Editing a minibinder against a YCII-related domain

An exposed strand edge poses a double problem: a partner must satisfy its backbone hydrogen bonds while fitting side chains onto the greasy and charged surfaces alongside. The site here, on a YCII-related domain-containing protein from Orbiliaceae, was of that kind. All structures and binding effects below came from calculation, not experiment.

Target sequence: MAASTFIIVPDHPSAPRLEVRPKHFSKIAAEESNPETASASRTLMGGAYLAEQPRTLDATTWGFEGSALVLELPEGAGEEGAKEWLRTDPYSAGGVWDWEKARIIKFRAGVSNPQDLSAGK

Starting binder, 91 residues: NEEFDILSKYFVLELPYPEGGKLNVFSSSYPMASDTEEELEERLKKMDEQVDAMDMSKKDKKKLKKKARQNMRFFFFFLKAYREEAKKEAQ

The two are predicted to dock like this:
Amino acid sequence: MAASTFIIVPDHPSAPRLEVRPKHFSKIAAEESNPETASASRTLMGGAYLAEQPRTLDATTWGFEGSALVLELPEGAGEEGAKEWLRTDPYSAGGVWDWEKARIIKFRAGVSNPQDLSAGK
Amino acid sequence: NEEFDILSKYFVLELPYPEGGKLNVFSSSYPMASDTEEELEERLKKMDEQVDAMDMSKKDKKKLKKKARQNMRFFFFFLKAYREEAKKEAQ
């Protein structure tokens, strides 16, 4: 039984986020293609967070502060499993995520499936 | 109440899509404090307009719009559930 985990992970100062981003998304896509793999982890939703609304279309001007993610993790993974997932992501290896400072927020039963949250409401 | 501090931020949805043999990313921002369905619909309409302005086929625009709407709606309702859980833990 899978549960949703909300993750707020800050970027390092001067993180090369846009340079590393293609590797990050390639890893996410690989997880989606093989849901039965030993990791049994997948990203339900992800994006960046900023202090201010973007004022241009040029992402290099946005002042990225980090990522906000909703993950489906194996039952029993806990905070340690979530941080291990973050540590092994290309963003961590590439100097983008300060993964040790991530905040891991677990949801109680009933918030686990995007289709359930978005359907009929 | 560190969990509530994130609500003062702006979320940028990041959706990869292939174009010209490389990975591109569609982005649209959303204030995390937004919590009404009226505000959500306004954002969804603005995202549709963003996609319509892109230089891509009509078929690809339809696919991207559908995916973007689904993801933004998910995050909106997820944040709604998140706020309710945070209230319970604060009590």

In the starting model, the binder's first strand paired with the target's backbone, Tyr10 to target Leu50 and Val12 to target Ala48. Binder Glu14 formed salt bridges with target Arg17 and Arg21, and the binder's second helix lay across the target's sheet.

1. The opening variant changed lysine 9 to isoleucine, leucine 13 to methionine and phenylalanine 78 to valine. The loop lysine had formed a salt bridge with target Glu65, the strand leucine had grazed target Met45, and the helical phenylalanine had covered target Phe6, Val70 and Phe107. Predicted binding trailed far behind that of the starting design, which was kept. No reliable bound arrangement emerged, so the contacts could not identify the cause.

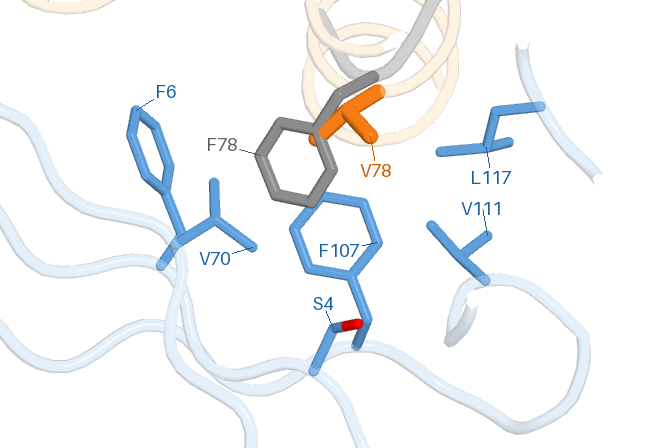
Phenylalanine 78 to valine, overlaid on the earlier pose near target Phe6, Val70 and Phe107, with the old side chain gray, the new one orange and target residues blue. The close-ups each come from a single predicted structure, whose polar contacts are dashed; the discussion ignores those that don't recur across predictions.

2. Threonine 36 to serine, in a loop with no lasting target contact, came with leucine 79 to phenylalanine, where the second helix just brushed target Phe6. The pair was predicted to make a better binder, and this became the best design so far. The new ring packed against target Phe6, a plausible aromatic gain, although the serine's part was not separated out.

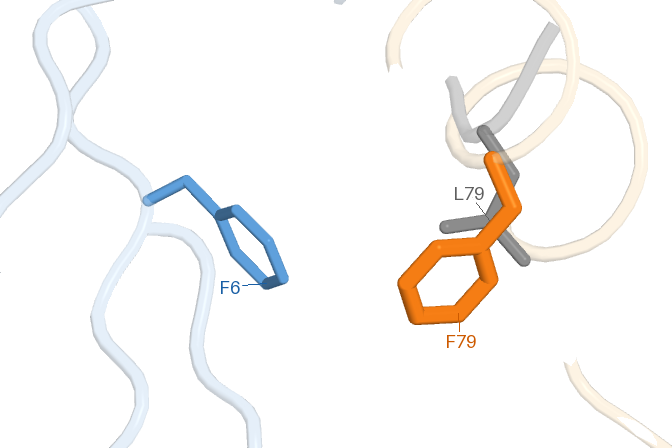
Leucine 79 to phenylalanine beside target Phe6.

3. On the first strand, phenylalanine 11 to valine accompanied proline 16 to isoleucine. These residues had lain over target Gly46 and Gly47 and against target Phe25, respectively. Predicted affinity was compromised, and both edits were dropped. The isoleucine added target Ile28, but the valine only skimmed target Ala48 and Tyr49. Glycines leave open space above a strand, which valine was probably too short to fill.

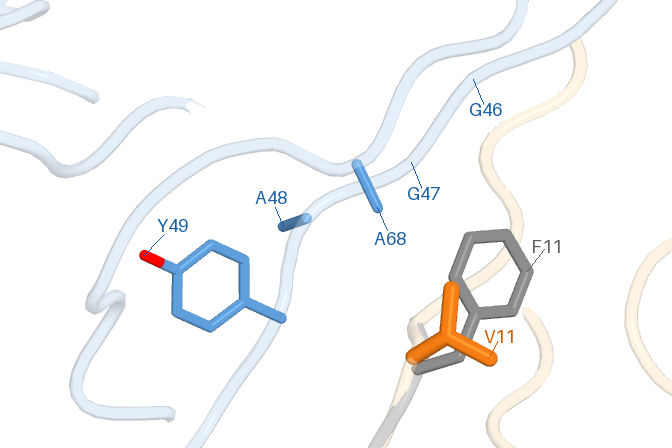
Phenylalanine 11 to valine near target Gly46, Gly47, Ala48 and Tyr49.

4. Lysine 58 to glutamate, clear of the target, was combined with phenylalanine 79 to leucine, removing the ring that sat on target Phe6. With these installed, the binder was expected to be roughly equivalent, and neither was kept. Leucine also packed on target Phe6, weakening the case that an aromatic ring explained the earlier gain.

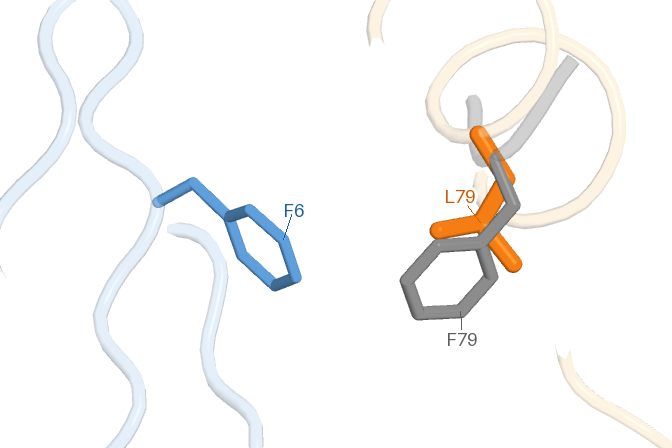
Phenylalanine 79 to leucine beside target Phe6.

5. Next came leucine 7 to phenylalanine, proline 18 to arginine and phenylalanine 78 to alanine. Only the last had engaged the target, at Phe6, Val70 and Phe107. Modelled binding surpassed that of the best design so far, and all three were carried forward. The alanine still met target Phe6 and Phe107, the arginine grazed target Ala29, and the new phenylalanine stayed clear. Binder Glu14 gained a backbone hydrogen bond to target Gly46. Position 78 evidently did not need a ring, though no single edit could be credited.

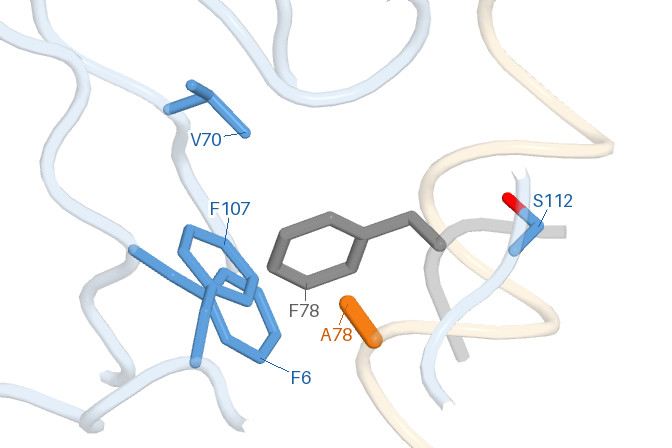
Phenylalanine 78 to alanine near target Phe6, Val70 and Phe107.

6. This variant changed isoleucine 6 to tyrosine, leucine 13 to phenylalanine and glutamate 85 to threonine. The loop isoleucine had rested on target Tyr49, while the others had only brushed the target. The edits were predicted to leave a much poorer binder and were discarded. The tyrosine added target Ile8, but binder Glu14 lost its links to target Arg17 and the Ala48 backbone. Extra bulk in or near the pairing strand may have unseated it.

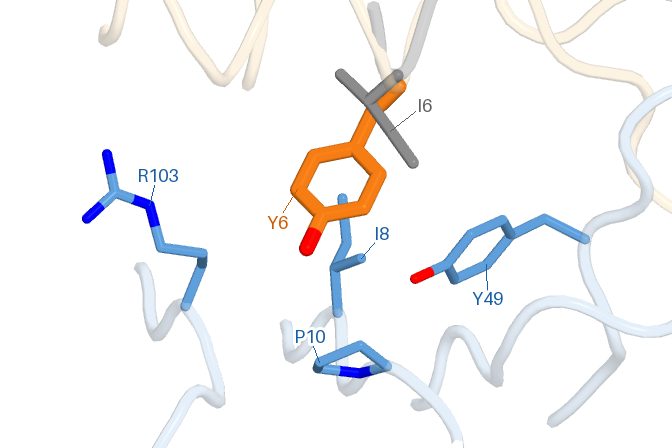
Isoleucine 6 to tyrosine near target Ile8, Tyr49 and Arg103.

7. Valine 12 to tryptophan was paired with valine 25 to phenylalanine. The first valine had packed on target Leu50 and Trp62, and the second, on the neighbouring strand, on target Phe25. Computed affinity fell sharply, and neither edit was retained. The tryptophan kept the backbone pairing and reached target Pro54, yet binder Glu14 again lost target Arg17 and Ala48. The larger rings probably fitted poorly beside the strand edge.

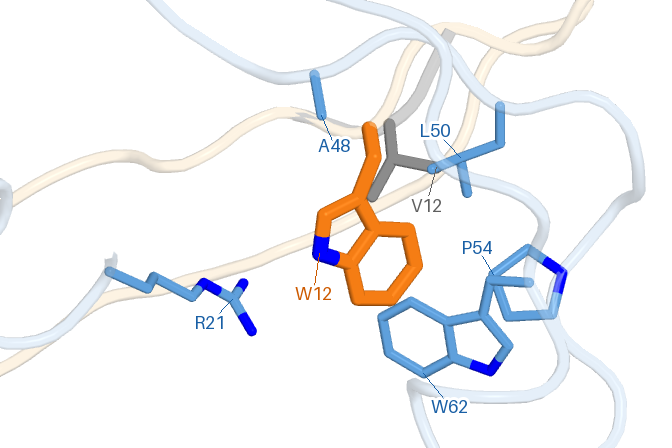
Valine 12 to tryptophan among target Ala48, Leu50, Pro54 and Trp62.

8. Glutamate 37 to lysine, on the first helix away from the target, came with phenylalanine 74 to arginine, on the second helix against target Met45, Val70 and Leu117. The resulting binder was predicted to be superior and became the best design so far. The arginine packed along target Leu44 and Met45 and hydrogen-bonded to the Leu44 backbone. Its greasy stem and polar tip plausibly suited that spot, although the charge reversal at 37 may have contributed.

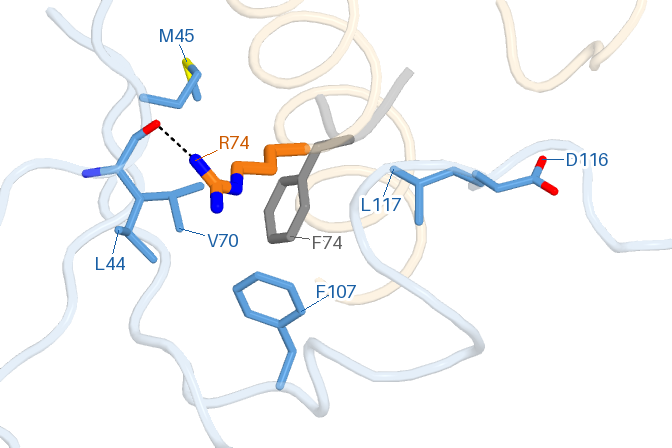
Phenylalanine 74 to arginine near target Leu44, Met45, Val70 and Leu117.

9. Lysine 37 to histidine, still remote from the target, joined alanine 78 to asparagine, which faced target Phe6 and Phe107. Predicted binding resembled that of the best design so far, which stayed unchanged. The asparagine met target Phe6 and Val70, suggesting that this position tolerated a small polar group too.

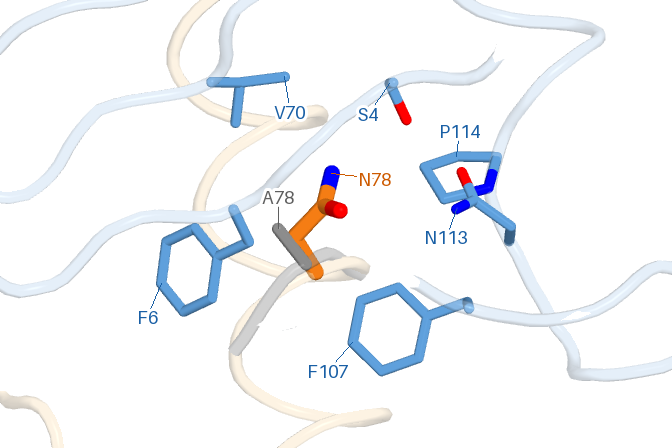
Alanine 78 to asparagine near target Phe6, Val70 and Phe107.

10. Valine 12 to glutamate was tried with arginine 73 to glycine. The valine had nestled among target Leu50, Pro54 and Trp62, and the arginine had skimmed target Gln115. The model indicated a far poorer binder, and the edits were rejected. Backbone pairing survived, but the glutamate lost target Pro54 and put a charge on a hydrophobic patch. That was a likely cost, as was a flexible glycine within a helix.

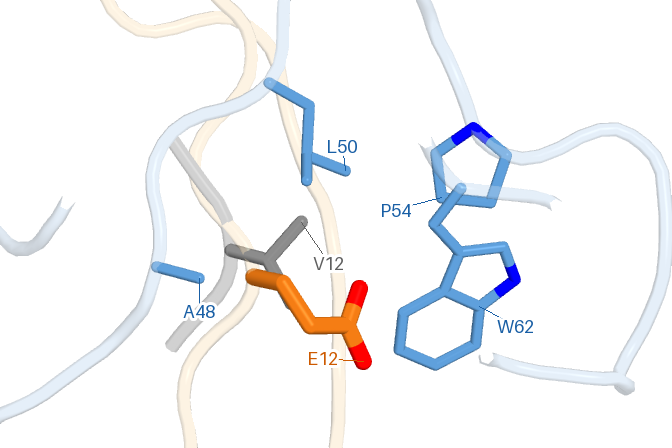
Valine 12 to glutamate near target Leu50, Pro54 and Trp62.

11. Here the edits were phenylalanine 4 to tyrosine, arginine 73 to glutamine and phenylalanine 77 to tyrosine. Residue 4, in a loop, had packed on target Tyr49 and Arg103, whereas 73 had grazed target Gln115 and 77 had no persistent partner. Predicted affinity was essentially unaltered, and nothing was carried forward. None of the new residues held a contact, so the old contacts appeared dispensable.

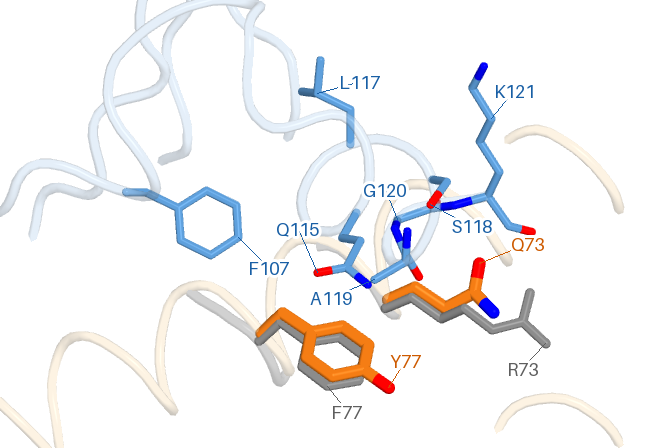
Arginine 73 to glutamine and phenylalanine 77 to tyrosine near target Phe107, Gln115 and Leu117.

12. Lysine 9 to tyrosine, arginine 74 to methionine and tyrosine 82 to serine were made together. The lysine had paired with target Glu65, the arginine with the target's Leu44 backbone, and the helical tyrosine had spanned target Phe6, Ile8, Arg103 and Ile105. The binder was expected to be inferior and was set aside. Positions 9 and 74 gained packing but lost their polar bonds, and the serine reached only target Ile105. Any of these losses could have been responsible.

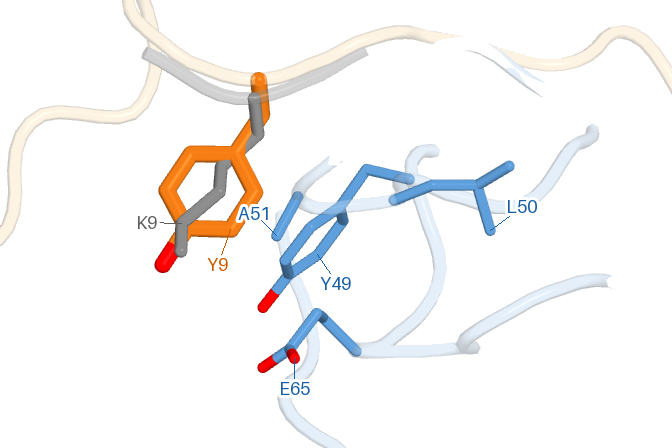
Lysine 9 to tyrosine near target Tyr49, Leu50, Ala51 and Glu65.

13. Phenylalanine 11 to tyrosine came with arginine 73 to serine and alanine 81 to threonine. The ring had sat on target Met45, Gly47 and Ala68, the arginine had brushed target Gln115, and the alanine had met target Phe107. Computed binding fell far short of the best design so far, which was retained. The tyrosine hydrogen-bonded to the target backbone at Gly46, Gly47 and Ala68, but binder Arg74 lost its bond to target Leu44. Accommodating the hydroxyl may have shifted the interface, and serine and threonine also favor helices less than the residues they replaced.

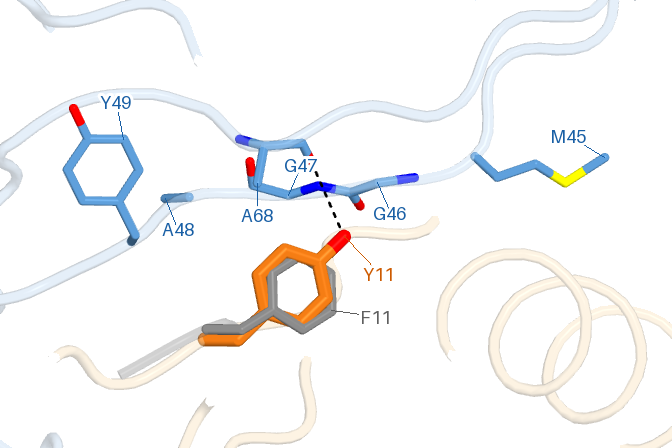
Phenylalanine 11 to tyrosine near target Met45, Gly46, Gly47 and Ala68.

14. Alanine 81 to lysine and tyrosine 82 to glutamine altered neighbours that had touched target Phe107 and the Phe6, Ile8, Arg103 and Ile105 patch, respectively. They were predicted to give a poorer binder and were not kept. The lysine still met target Phe107, but the glutamine, like serine before it, held only target Ile105. Losing the broad ring was the likeliest common cause.

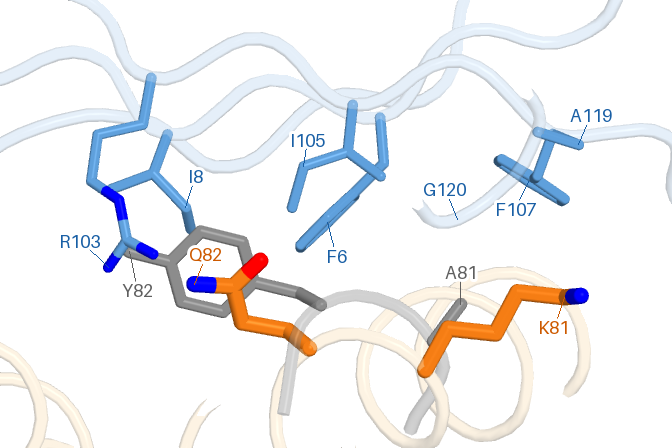
Tyrosine 82 to glutamine and alanine 81 to lysine near target Phe6, Ile8, Ile105 and Phe107.

15. Lysine 66 to leucine, which had no regular target contact, accompanied alanine 81 to leucine, next to target Phe107. Modelled affinity was about the same, and the best design so far stood. Leucine 81 simply kept the contact with target Phe107, suggesting spare room there but little to gain.

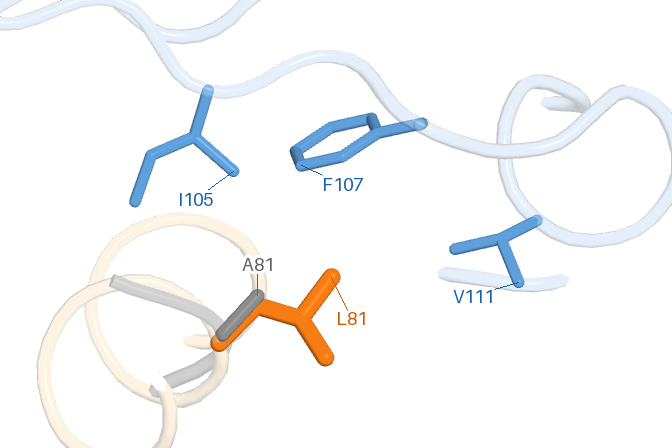
Alanine 81 to leucine near target Ile105, Phe107 and Val111.

16. Leucine 13 to valine, at a position then packed on target Met45, was combined with lysine 37 to leucine, outside the interface. The binder was predicted to be equivalent, and neither edit was adopted. The valine merely grazed target Gly46 and Gly47, so the leucine's packing probably counted for little.

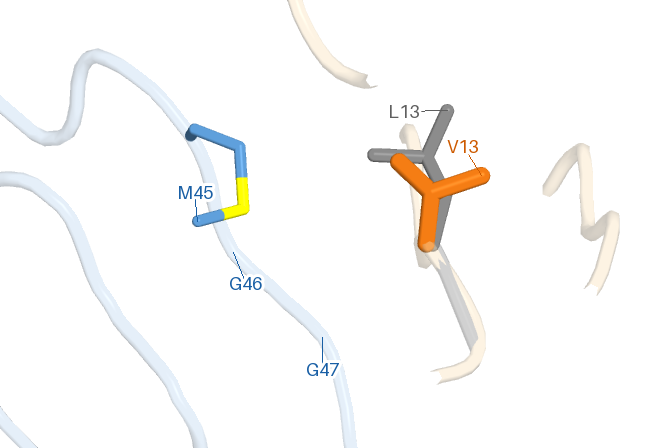
Leucine 13 to valine near target Met45, Gly46 and Gly47.

17. Leucine 13 to threonine, asparagine 71 to lysine and alanine 81 to leucine were combined. The first two had touched target Met45, and the third target Phe107. Predicted binding trailed that of the best design so far, and the variant was dropped. The threonine retained target Met45. The lysine formed a salt bridge with target Glu32 and bonded to the target's Leu44 backbone, while binder Arg74 lost that same partner. Competition between them was plausible, though the threonine could not be cleared.

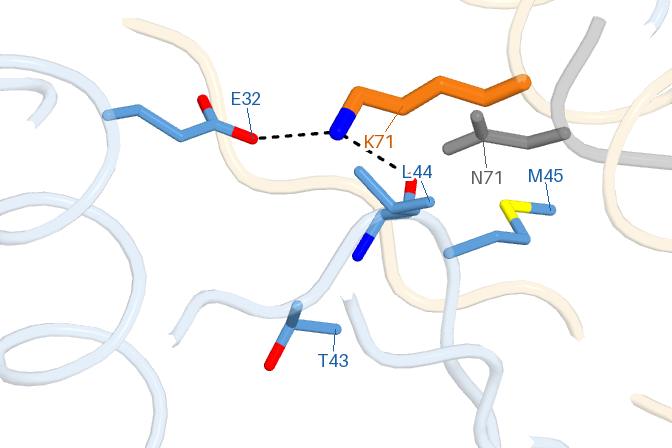
Asparagine 71 to lysine near target Glu32, Leu44 and Met45.

The best design overall was variant 8, predicted to bind far better than the start. It carried leucine 7 to phenylalanine, proline 18 to arginine, threonine 36 to serine, glutamate 37 to lysine, phenylalanine 74 to arginine, phenylalanine 78 to alanine and leucine 79 to phenylalanine.

Final sequence: NEEFDIFSKYFVLELPYREGGKLNVFSSSYPMASDSKEELEERLKKMDEQVDAMDMSKKDKKKLKKKARQNMRRFFFAFKAYREEAKKEAQ

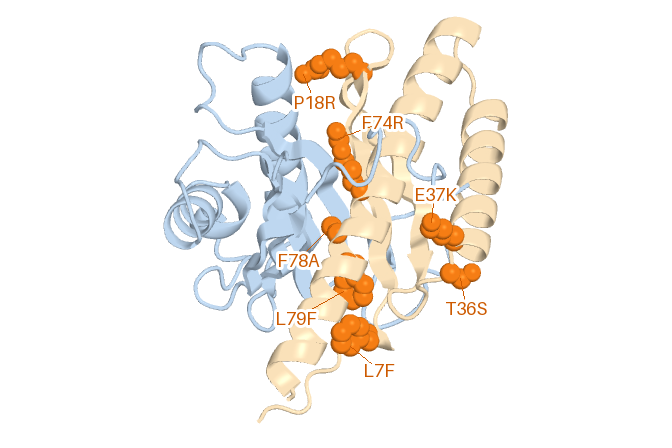
The final complex, with the target pale blue, the binder pale orange and side chains that differ from the start as orange spheres.

Although every variant combined edits, the predictions favored a consistent arrangement. Binder residues 10 to 14 paired with the target's strand edge, with phenylalanine at 11 over target Gly47, a compact hydrophobe at 12 against target Leu50 and Trp62, and glutamate at 14 meeting target Arg17 and Arg21. Binder Lys9, opposite target Glu65, also seemed worth preserving.

On the second helix, the predictions favored arginine at 74 to reach the target's Leu44 backbone, a small residue at 78, leucine or phenylalanine at 79 against target Phe6, and tyrosine at 82 across the sheet. They argued against shortening or hydroxylating residue 11, bulk or charge at 12, losing the ring at 82, and a rival donor at 71. Added contacts generally brought no predicted benefit when they came at the expense of the polar bonds made by binder Glu14 or Arg74.